The target was a HEAT repeat domain-containing protein from Chloroflexota, possibly a single domain of it.

Target sequence: MRDPLEIWLQRLRDPDSATRRQAIRQIELIGDTRALGALASLFALDPDLEIRKLAQSVGKAIYQAAERRRANERLAAPPSDPRLKRS

Starting nanobody, numbered sequentially along the chain: QVQLVESGGGLVQSGDSLRLSCTASGRTEILNLMGWYRQAPGKRRELVADITKDGSATYADSVKGRFTISRDNTKDTVYLQMNSLKPEDTAVYYCNAFDLRSFKTYWGKGTQVTVSS

A model of the two together, with the target as the first chain:
């Protein structure tokens, strides 16, 4: 049984650029950092300039969103000290 | 600035193994993703394998089960163990590194791997 992300990652190798574009858009919706390597490869190698630009913009967006989530999780972690409720 | 230096290429027989190394120098703390690409004569350059700082690896279907990528972050070095080599693995192998934050990429000069039958 395949992970939905794996299906879209495979379609990034499709010879049809419209299919690769659709795959990048679906990868953007999933937003999983596991896709960053494949997007980097598309940026480095895809013959279609618009696919390269899309891979770059989606890859940067996924990375930045993940960094914001990590930063927010550190700030939102419950404090060990219960004084937050008393003060 | 980042520099990448590959080593370990050569001429081998079908079925043999080779290990490629790539050492990064310079501002290496920004390199989130490192990997190997290859380009055979008359073909486009293709991803072989990549690996993140935390050790998550991805492989091309054509090399799964035969090649293993690994990374030593203390030496800023990535390795490609290539087992059961075939003539179709003949290519120039390029080290690549990415700063995923800016999507800047860095390439080595490449190392030739030739597999004779």
């Amino acid at each position: 049984m395949r992970d939905p992300l794996e299906i879209w990652l495979q379609r990034l190798r499709d010879p049809d650029s419209a299919t690769r574009r659709q795959a990048i858009r679906q990868i953007e919706l999933i937003g999983d950092t596991r896709a960053l390597g494949a997007l980097a490869s598309l940026f480095a190698l895809d013959p279609d300039l618009e696919i390269r630009k899309l891979a770059q913009s989606v890859g940067k967006a996924i990375y930045q969103a993940a960094e914001r989530r990590r930063a927010n999780e550190r700030l939102a972690a419950p404090p060990s000290d219960p004084r937050l409720k008393r003060s | 600035q980042v520099q990448l230096v590959e080593s370990g290429g050569g001429l081998v027989q079908s079925g043999d193994s080779l290990r490629l190394s790539c050492t990064a120098s310079g501002r290496t703390e920004i390199l989130n993703l490192m990997g190997w690409y290859r380009q055979a004569p008359g073909k486009r350059r293709e991803l072989v394998a990549d690996i993140t700082k935390d050790g998550s690896a991805t492989y091309a279907d054509s090399v799964k089960g035969r090649f293993t990528i690994s990374r030593d972050n203390t030496k800023d070095t990535v390795y490609l163990q290539m087992n059961s080599l075939k003539p179709e693995d003949t290519a120039v192998y390029y080290c690549n590194a990415f700063d995923l934050r800016s999507f800047k990429t860095y390439w080595g000069k490449g190392t030739q791997v030739t597999v004779s039958s």

Every structure and every effect on binding described here came from computation, not from experiment.

The first variant made the change F103W in the binder's CDR3, where Phe103 lay against the target's Leu39, Ala40, Phe43, Gln56, Gly59 and Lys60. Judged against the starting design, the predicted effect on binding was an improvement, and this variant became the reference. Trp103 touched the same residues, so its larger ring probably filled the same site more completely.

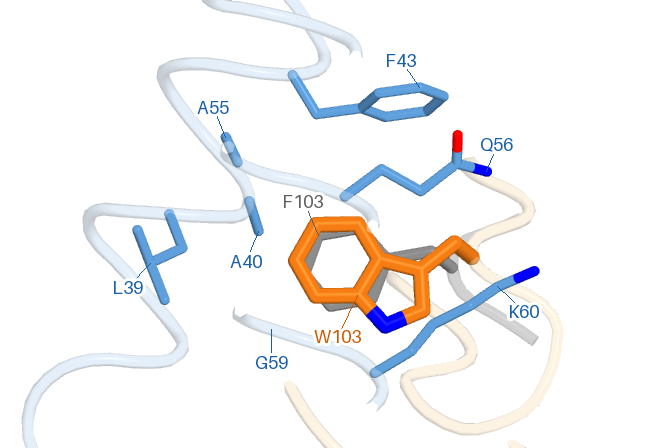
F103W near the target's Leu39, Phe43, Gln56 and Lys60, with the old side chain gray, the new one orange and target residues blue. Throughout, dashed lines are the polar contacts of just the one model drawn; the discussion ignores those that don't recur across predictions.

L33A shortened a CDR1 leucine that only grazed the target's Gly37 and Ala40. This sharply lowered predicted affinity, and the change was dropped. The model could not place this variant with confidence, so its contacts offered no explanation.

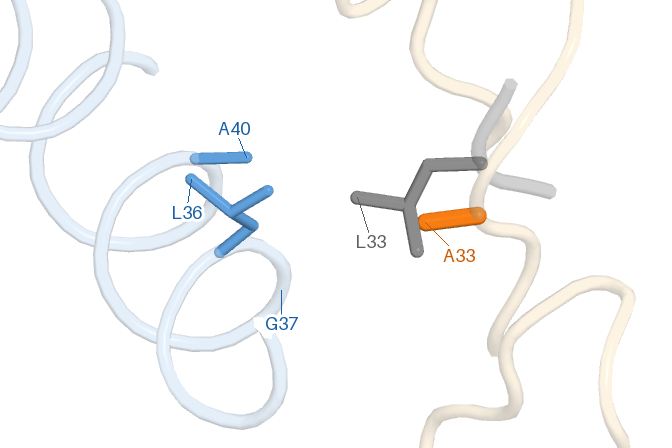
L33A near the target's Leu36, Gly37 and Ala40.

L33S put a small polar residue in place of the same lightly touching leucine. Versus the reference, it was predicted to bind far worse. Ser33 just brushed the target's Gly37, and the result suggested that leucine's nonpolar bulk mattered more than its sparse contacts implied.

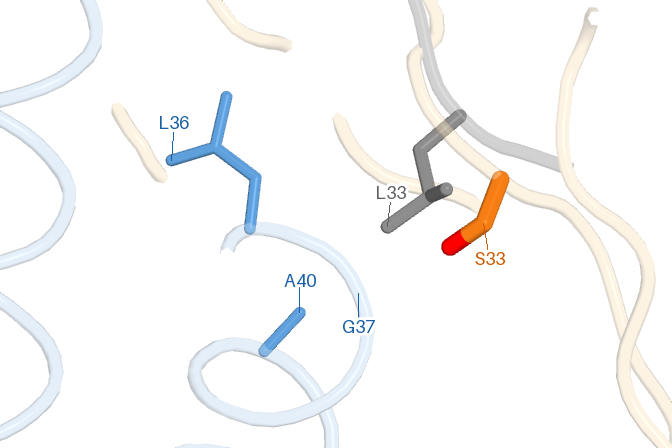
L33S beside the target's Leu36, Gly37 and Ala40.

T52Q changed a CDR2 threonine that had no stable contact with the target. The modelled interaction gained strength, and the change entered the reference. Gln52 formed a hydrogen bond to the backbone of the target's Thr33, probably because its longer side chain spanned a gap that threonine could not.

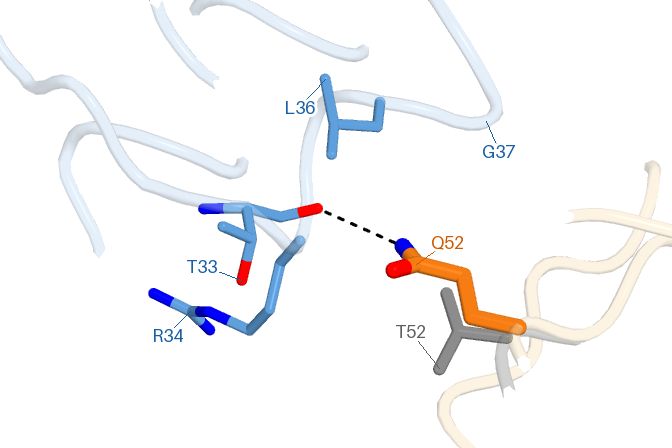
T52Q near the target's Thr33, Arg34, Leu36 and Gly37.

N32Q lengthened a CDR1 asparagine that both packed against and hydrogen-bonded to the target's Tyr63. The predicted effect on binding was about neutral, and the reference kept Asn32. Gln32 retained the packing without the hydrogen bond, which suggested that this bond contributed little.

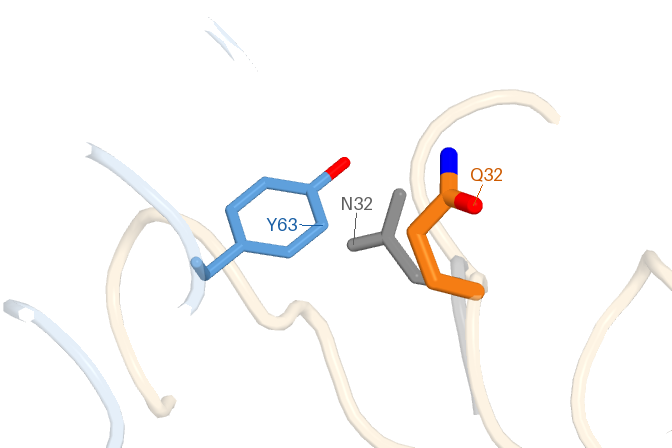
N32Q beside the target's Tyr63.

T105M replaced a CDR3 threonine that made no lasting contact with the target. It raised predicted affinity and was carried forward. Met105 reached the target's Phe43 and Ala44, a nonpolar patch that plausibly suited a long, flexible, hydrophobic side chain.

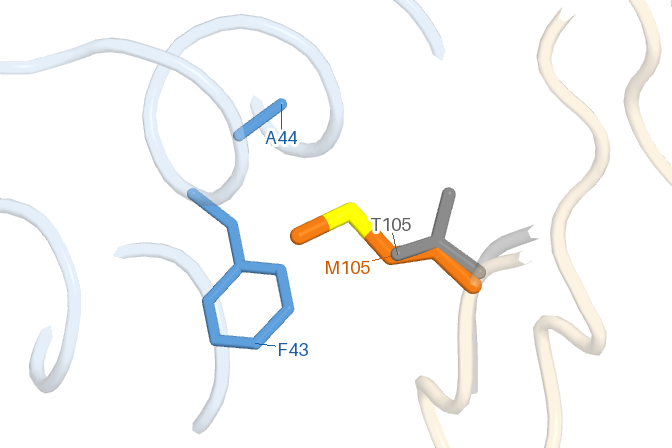
T105M near the target's Phe43 and Ala44.

R101Y/S102R/W103E altered a stretch of CDR3. Arg101 had packed on the target's Tyr63 and formed a salt bridge with Glu67, Ser102 had skimmed Gln56 and Lys60, and Trp103 had occupied its broad site, at this stage including Ala55. The variant was predicted to bind far worse than the reference and was discarded.

Tyr101 lay against the target's Tyr63 and Gln64, while Arg102 found no stable partner. Glu103 gained a hydrogen bond to Gln56 and a salt bridge with Lys60 but no longer reached Leu39, Ala40, Phe43, Ala55 or Gly59. The binder's framework Leu47 also left the target's Ser41. Losing the tryptophan's packing was a likely cost, although the effects of the three changes could not be separated.

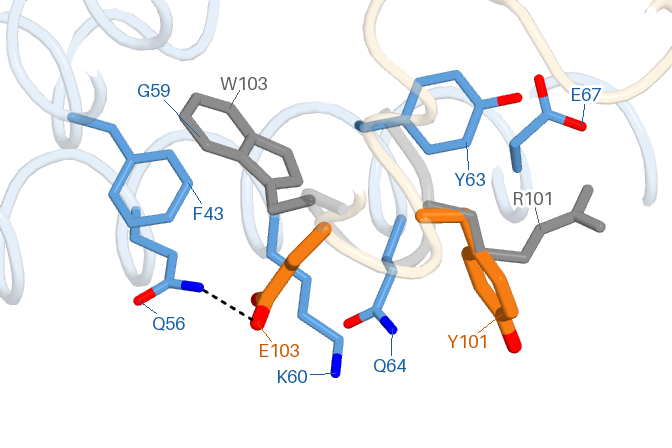
W103E and R101Y near the target's Phe43, Gln56, Lys60, Tyr63 and Glu67.

L33W enlarged the CDR1 leucine, which in this reference rested on the target's Gly37. The modelled interaction lost much of its strength, and Leu33 stayed. Trp33 touched Gly37 and Ala40, and the binder's Met105 gained Ala40. However, the binder's Leu47 lost Ser41, its Phe98 lost Phe43, and its Arg101 lost the salt bridge. The bulky ring may have shifted the binder off contacts elsewhere.

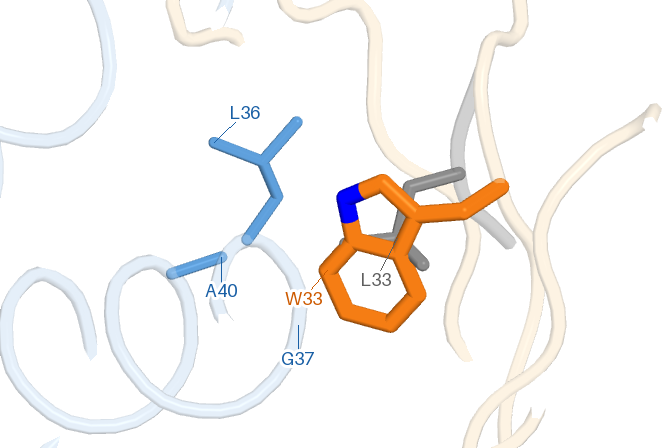
L33W near the target's Leu36, Gly37 and Ala40.

N32Q/F98I/R101I combined a CDR1 change with two in CDR3. Asn32 and Arg101 had both leaned on the target's Tyr63, Arg101 had also paired with Glu67, and Phe98 had covered Ala40 and Phe43. The predicted effect was an improvement, and all three changes passed into the reference.

Gln32 and Ile101 still packed on Tyr63, but the salt bridge was gone and Ile98 only grazed Ala40. Elsewhere, the binder's Leu33 moved from the target's Gly37 to Leu36, its Leu47 gained Gly37, and its Met105 gained Ala40. The interface may have settled into a better fit. No single change could be credited, though N32Q alone had been neutral earlier.

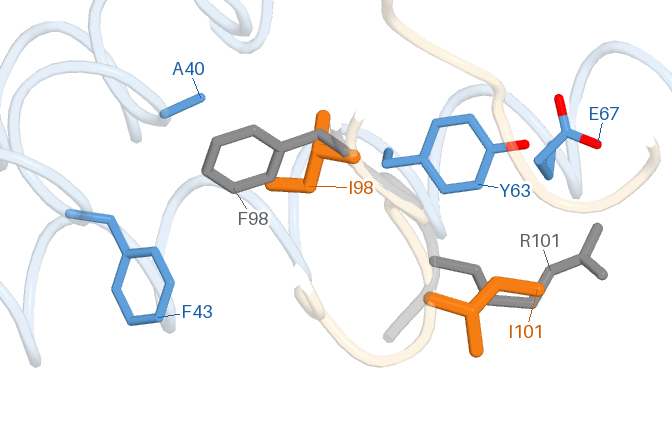
R101I and F98I near the target's Ala40, Phe43, Tyr63 and Glu67.

Q32M replaced the CDR1 amide lying against the target's Tyr63 with a nonpolar side chain. It lowered predicted affinity and was not kept. Met32 still touched Tyr63, but the binder's Leu33 lost Leu36 and its Leu47 lost Gly37. Since asparagine and glutamine had performed alike, an amide here may have helped seat the loop.

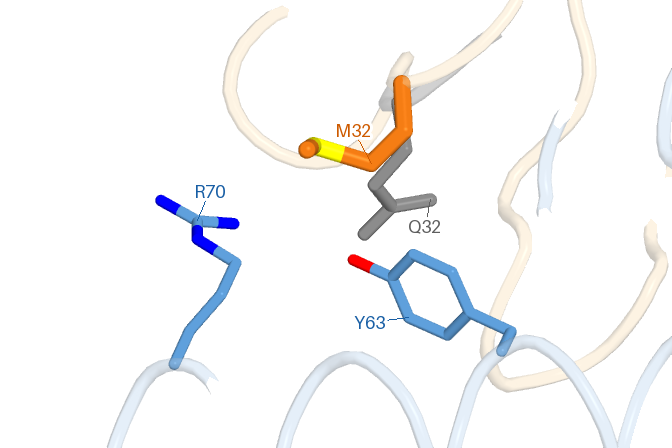
Q32M near the target's Tyr63 and Arg70.

S102L enlarged the CDR3 serine at the fringe of the target's Gln56 and Lys60. Versus the reference, it was predicted to bind worse, so serine remained. Leu102 touched the same residues just as faintly, leaving the decline unexplained by contacts. A hydrophobic group may simply have been ill suited to these polar neighbors.

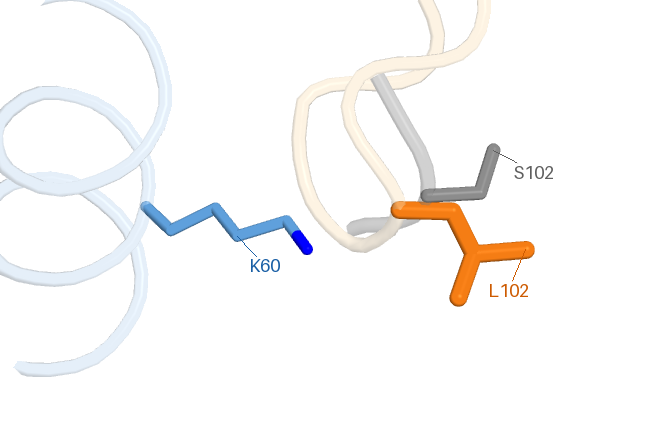
S102L beside the target's Lys60.

L33A was tried again, now that Leu33 packed on the target's Leu36. The modelled interaction became much weaker, and the reference was unchanged. Ala33 held no stable contact, and the binder's Leu47 lost Gly37. A methyl group was probably too short to support this part of the interface.

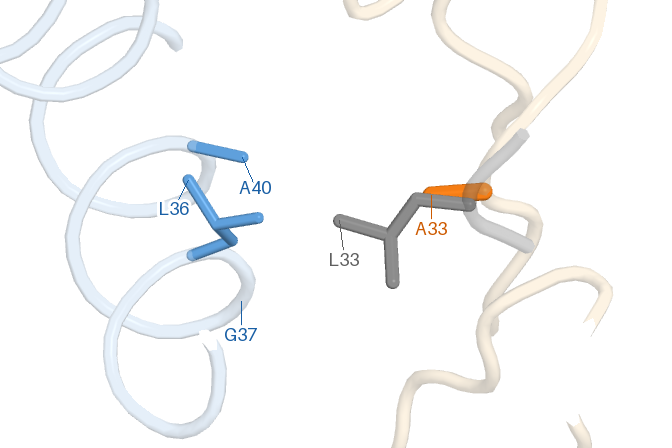
L33A in the updated reference, near the target's Leu36, Gly37 and Ala40.

L33Y exchanged that same leucine, resting on Leu36, for an aromatic residue. The predicted effect on binding was a reduction, and the change was rejected. Tyr33 lay on the target's Gly37 and Ala40 instead. The binder gained packing from Tyr37 to Ala44 and from Ile98 to Ala40, plus a hydrogen bond from the Trp103 backbone to Gln56. It lost the Gln52 hydrogen bond and the contacts of Leu47 with Gly37 and Met105 with Ala40. As with tryptophan, a ring seemed to rearrange the interface unfavorably.

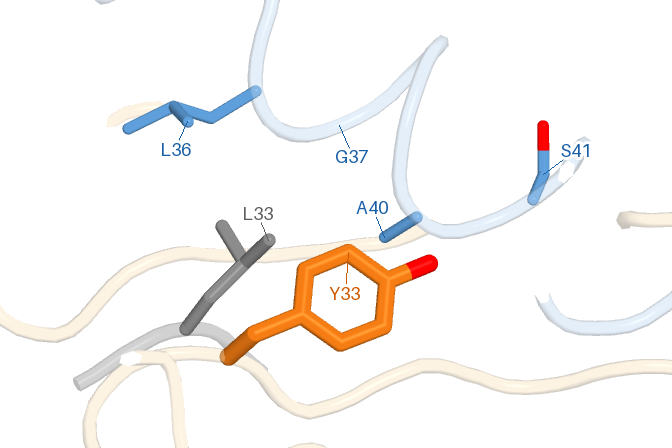
L33Y near the target's Leu36, Gly37, Ala40 and Ser41.

Q52T/I101R/W103F restored three starting residues. In the reference, Gln52 bonded to the target's Thr33 backbone, Ile101 touched Tyr63, and Trp103 spanned the site between Phe43 and Lys60. The combination greatly lowered predicted affinity and was set aside.

Thr52 lost the hydrogen bond, Phe103 kept the tryptophan's partners, and Arg101 recovered the salt bridge with Glu67. The binder's Leu100 gained the target's Leu36, while its Leu47 lost Gly37 and Ser41. The result agreed with the separate gains from T52Q and F103W, and the salt bridge evidently did not compensate.

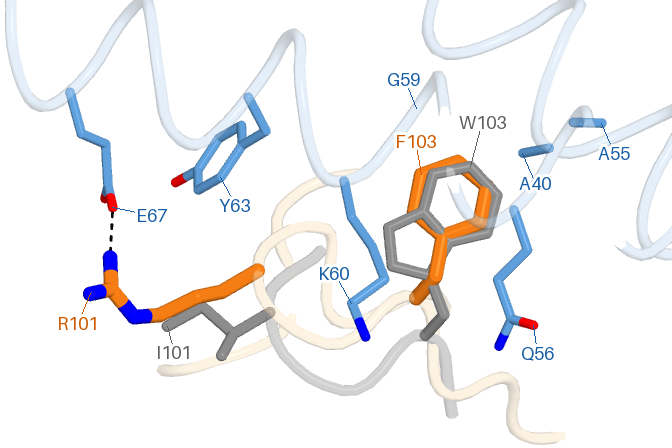
W103F and I101R near the target's Ala40, Gln56, Lys60, Tyr63 and Glu67.

M105Y placed a ring in CDR3 where methionine had touched the target's Ala40, Phe43 and Ala44. It was predicted to bind far worse than the reference, which kept Met105. Tyr105 packed on Phe43 and Ala44 and hydrogen-bonded to the backbone of Ala40 and Ala44, but the binder's Leu33 lost Leu36 and its Leu47 lost Gly37. The rigid ring may have made its new bonds at the expense of the overall fit.

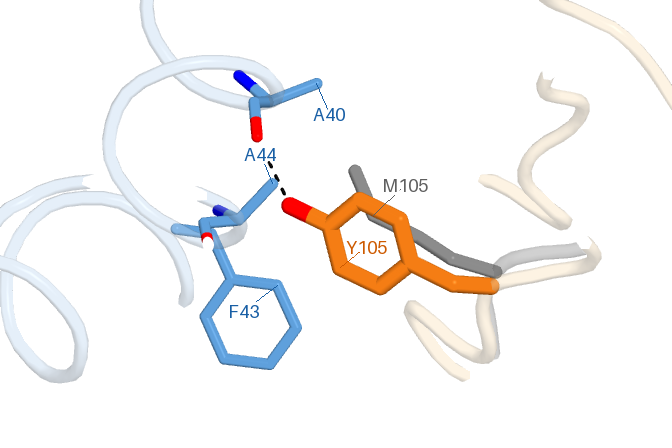
M105Y near the target's Ala40, Phe43 and Ala44.

W103T put a small polar residue where tryptophan had covered the target's Leu39, Ala40, Phe43, Gln56, Gly59 and Lys60. The modelled interaction lost strength, and tryptophan was retained. Thr103 hydrogen-bonded to Gln56 through both backbone and side chain, but packed only on Gln56 and Lys60. The binder's Tyr37, Gln52 and Ile98 gained contacts, while its Leu33, Leu47 and Met105 lost some. Polar bonds apparently could not replace broad aromatic packing.

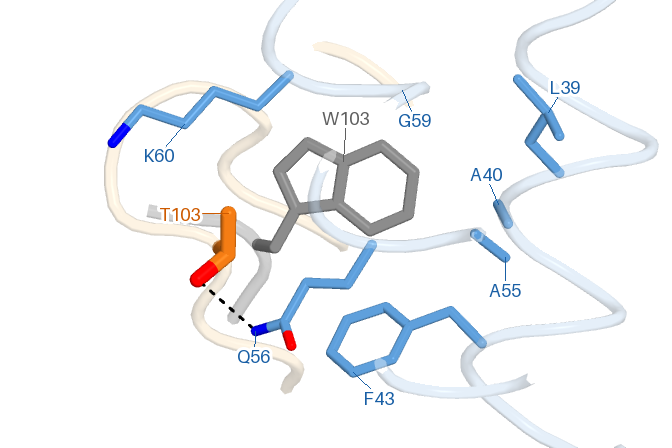
W103T near the target's Leu39, Phe43, Gln56 and Lys60.

L33S was also revisited with Leu33 lying against the target's Leu36. The predicted effect was a large reduction in binding, and the change was dropped. Ser33 only skimmed Gly37. The binder's Ile98 gained Ala40, but its Leu47 lost Gly37 and its Gln52 lost the bond to Thr33, suggesting that leucine helped hold nearby contacts in place.

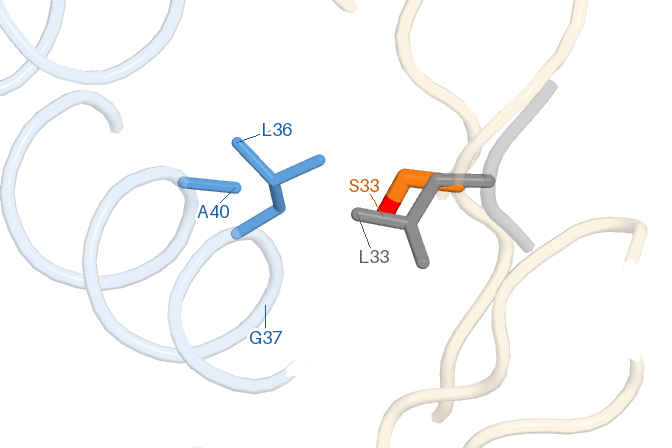
L33S in the updated reference, beside the target's Leu36, Gly37 and Ala40.

The best design overall was the reference reached with N32Q/F98I/R101I, which also carried T52Q/F103W/T105M. It was predicted to bind far better than the starting nanobody, with a confidently modelled interface.

Final sequence: QVQLVESGGGLVQSGDSLRLSCTASGRTEILQLMGWYRQAPGKRRELVADIQKDGSATYADSVKGRFTISRDNTKDTVYLQMNSLKPEDTAVYYCNAIDLISWKMYWGKGTQVTVSS

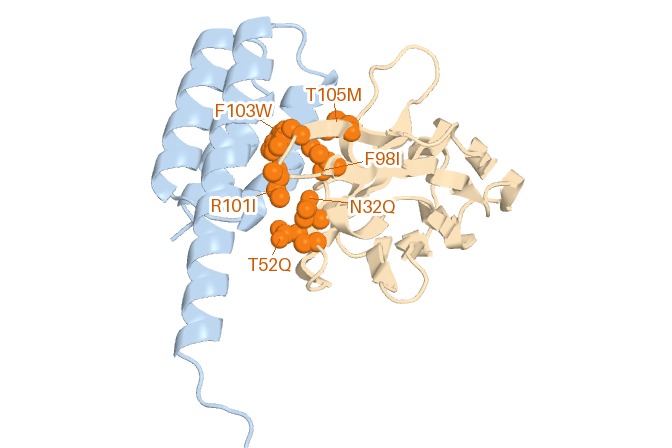
The final complex, with the target pale blue, the binder pale orange and side chains that differ from the start as orange spheres.

For this target, the predictions favored nonpolar side chains of the right size against a largely helical surface. Binder position 103 called for a large aromatic residue, preferably tryptophan, over the target's Leu39, Ala40, Phe43, Gln56, Gly59 and Lys60. Position 105 did best with flexible methionine on Ala40, Phe43 and Ala44. Position 33 favored leucine against Leu36 over every smaller or larger residue tried, and position 52 favored a glutamine able to reach the Thr33 backbone.

The target's Tyr63 was covered by the binder's Leu100, Ile101 and an amide side chain at position 32, and the best design did without a salt bridge to Glu67. The binder's Tyr37, Arg45, Leu47 and Asp50 completed the interface across the target's Gly37, Ser41 and Leu45, though they were never varied.

The predictions argued against small or aromatic residues at binder position 33, methionine at 32, leucine at 102 and tyrosine at 105. They also disfavored trading the packing at 103 for polar contacts, and a new hydrogen bond was no sign of progress when packing elsewhere was lost.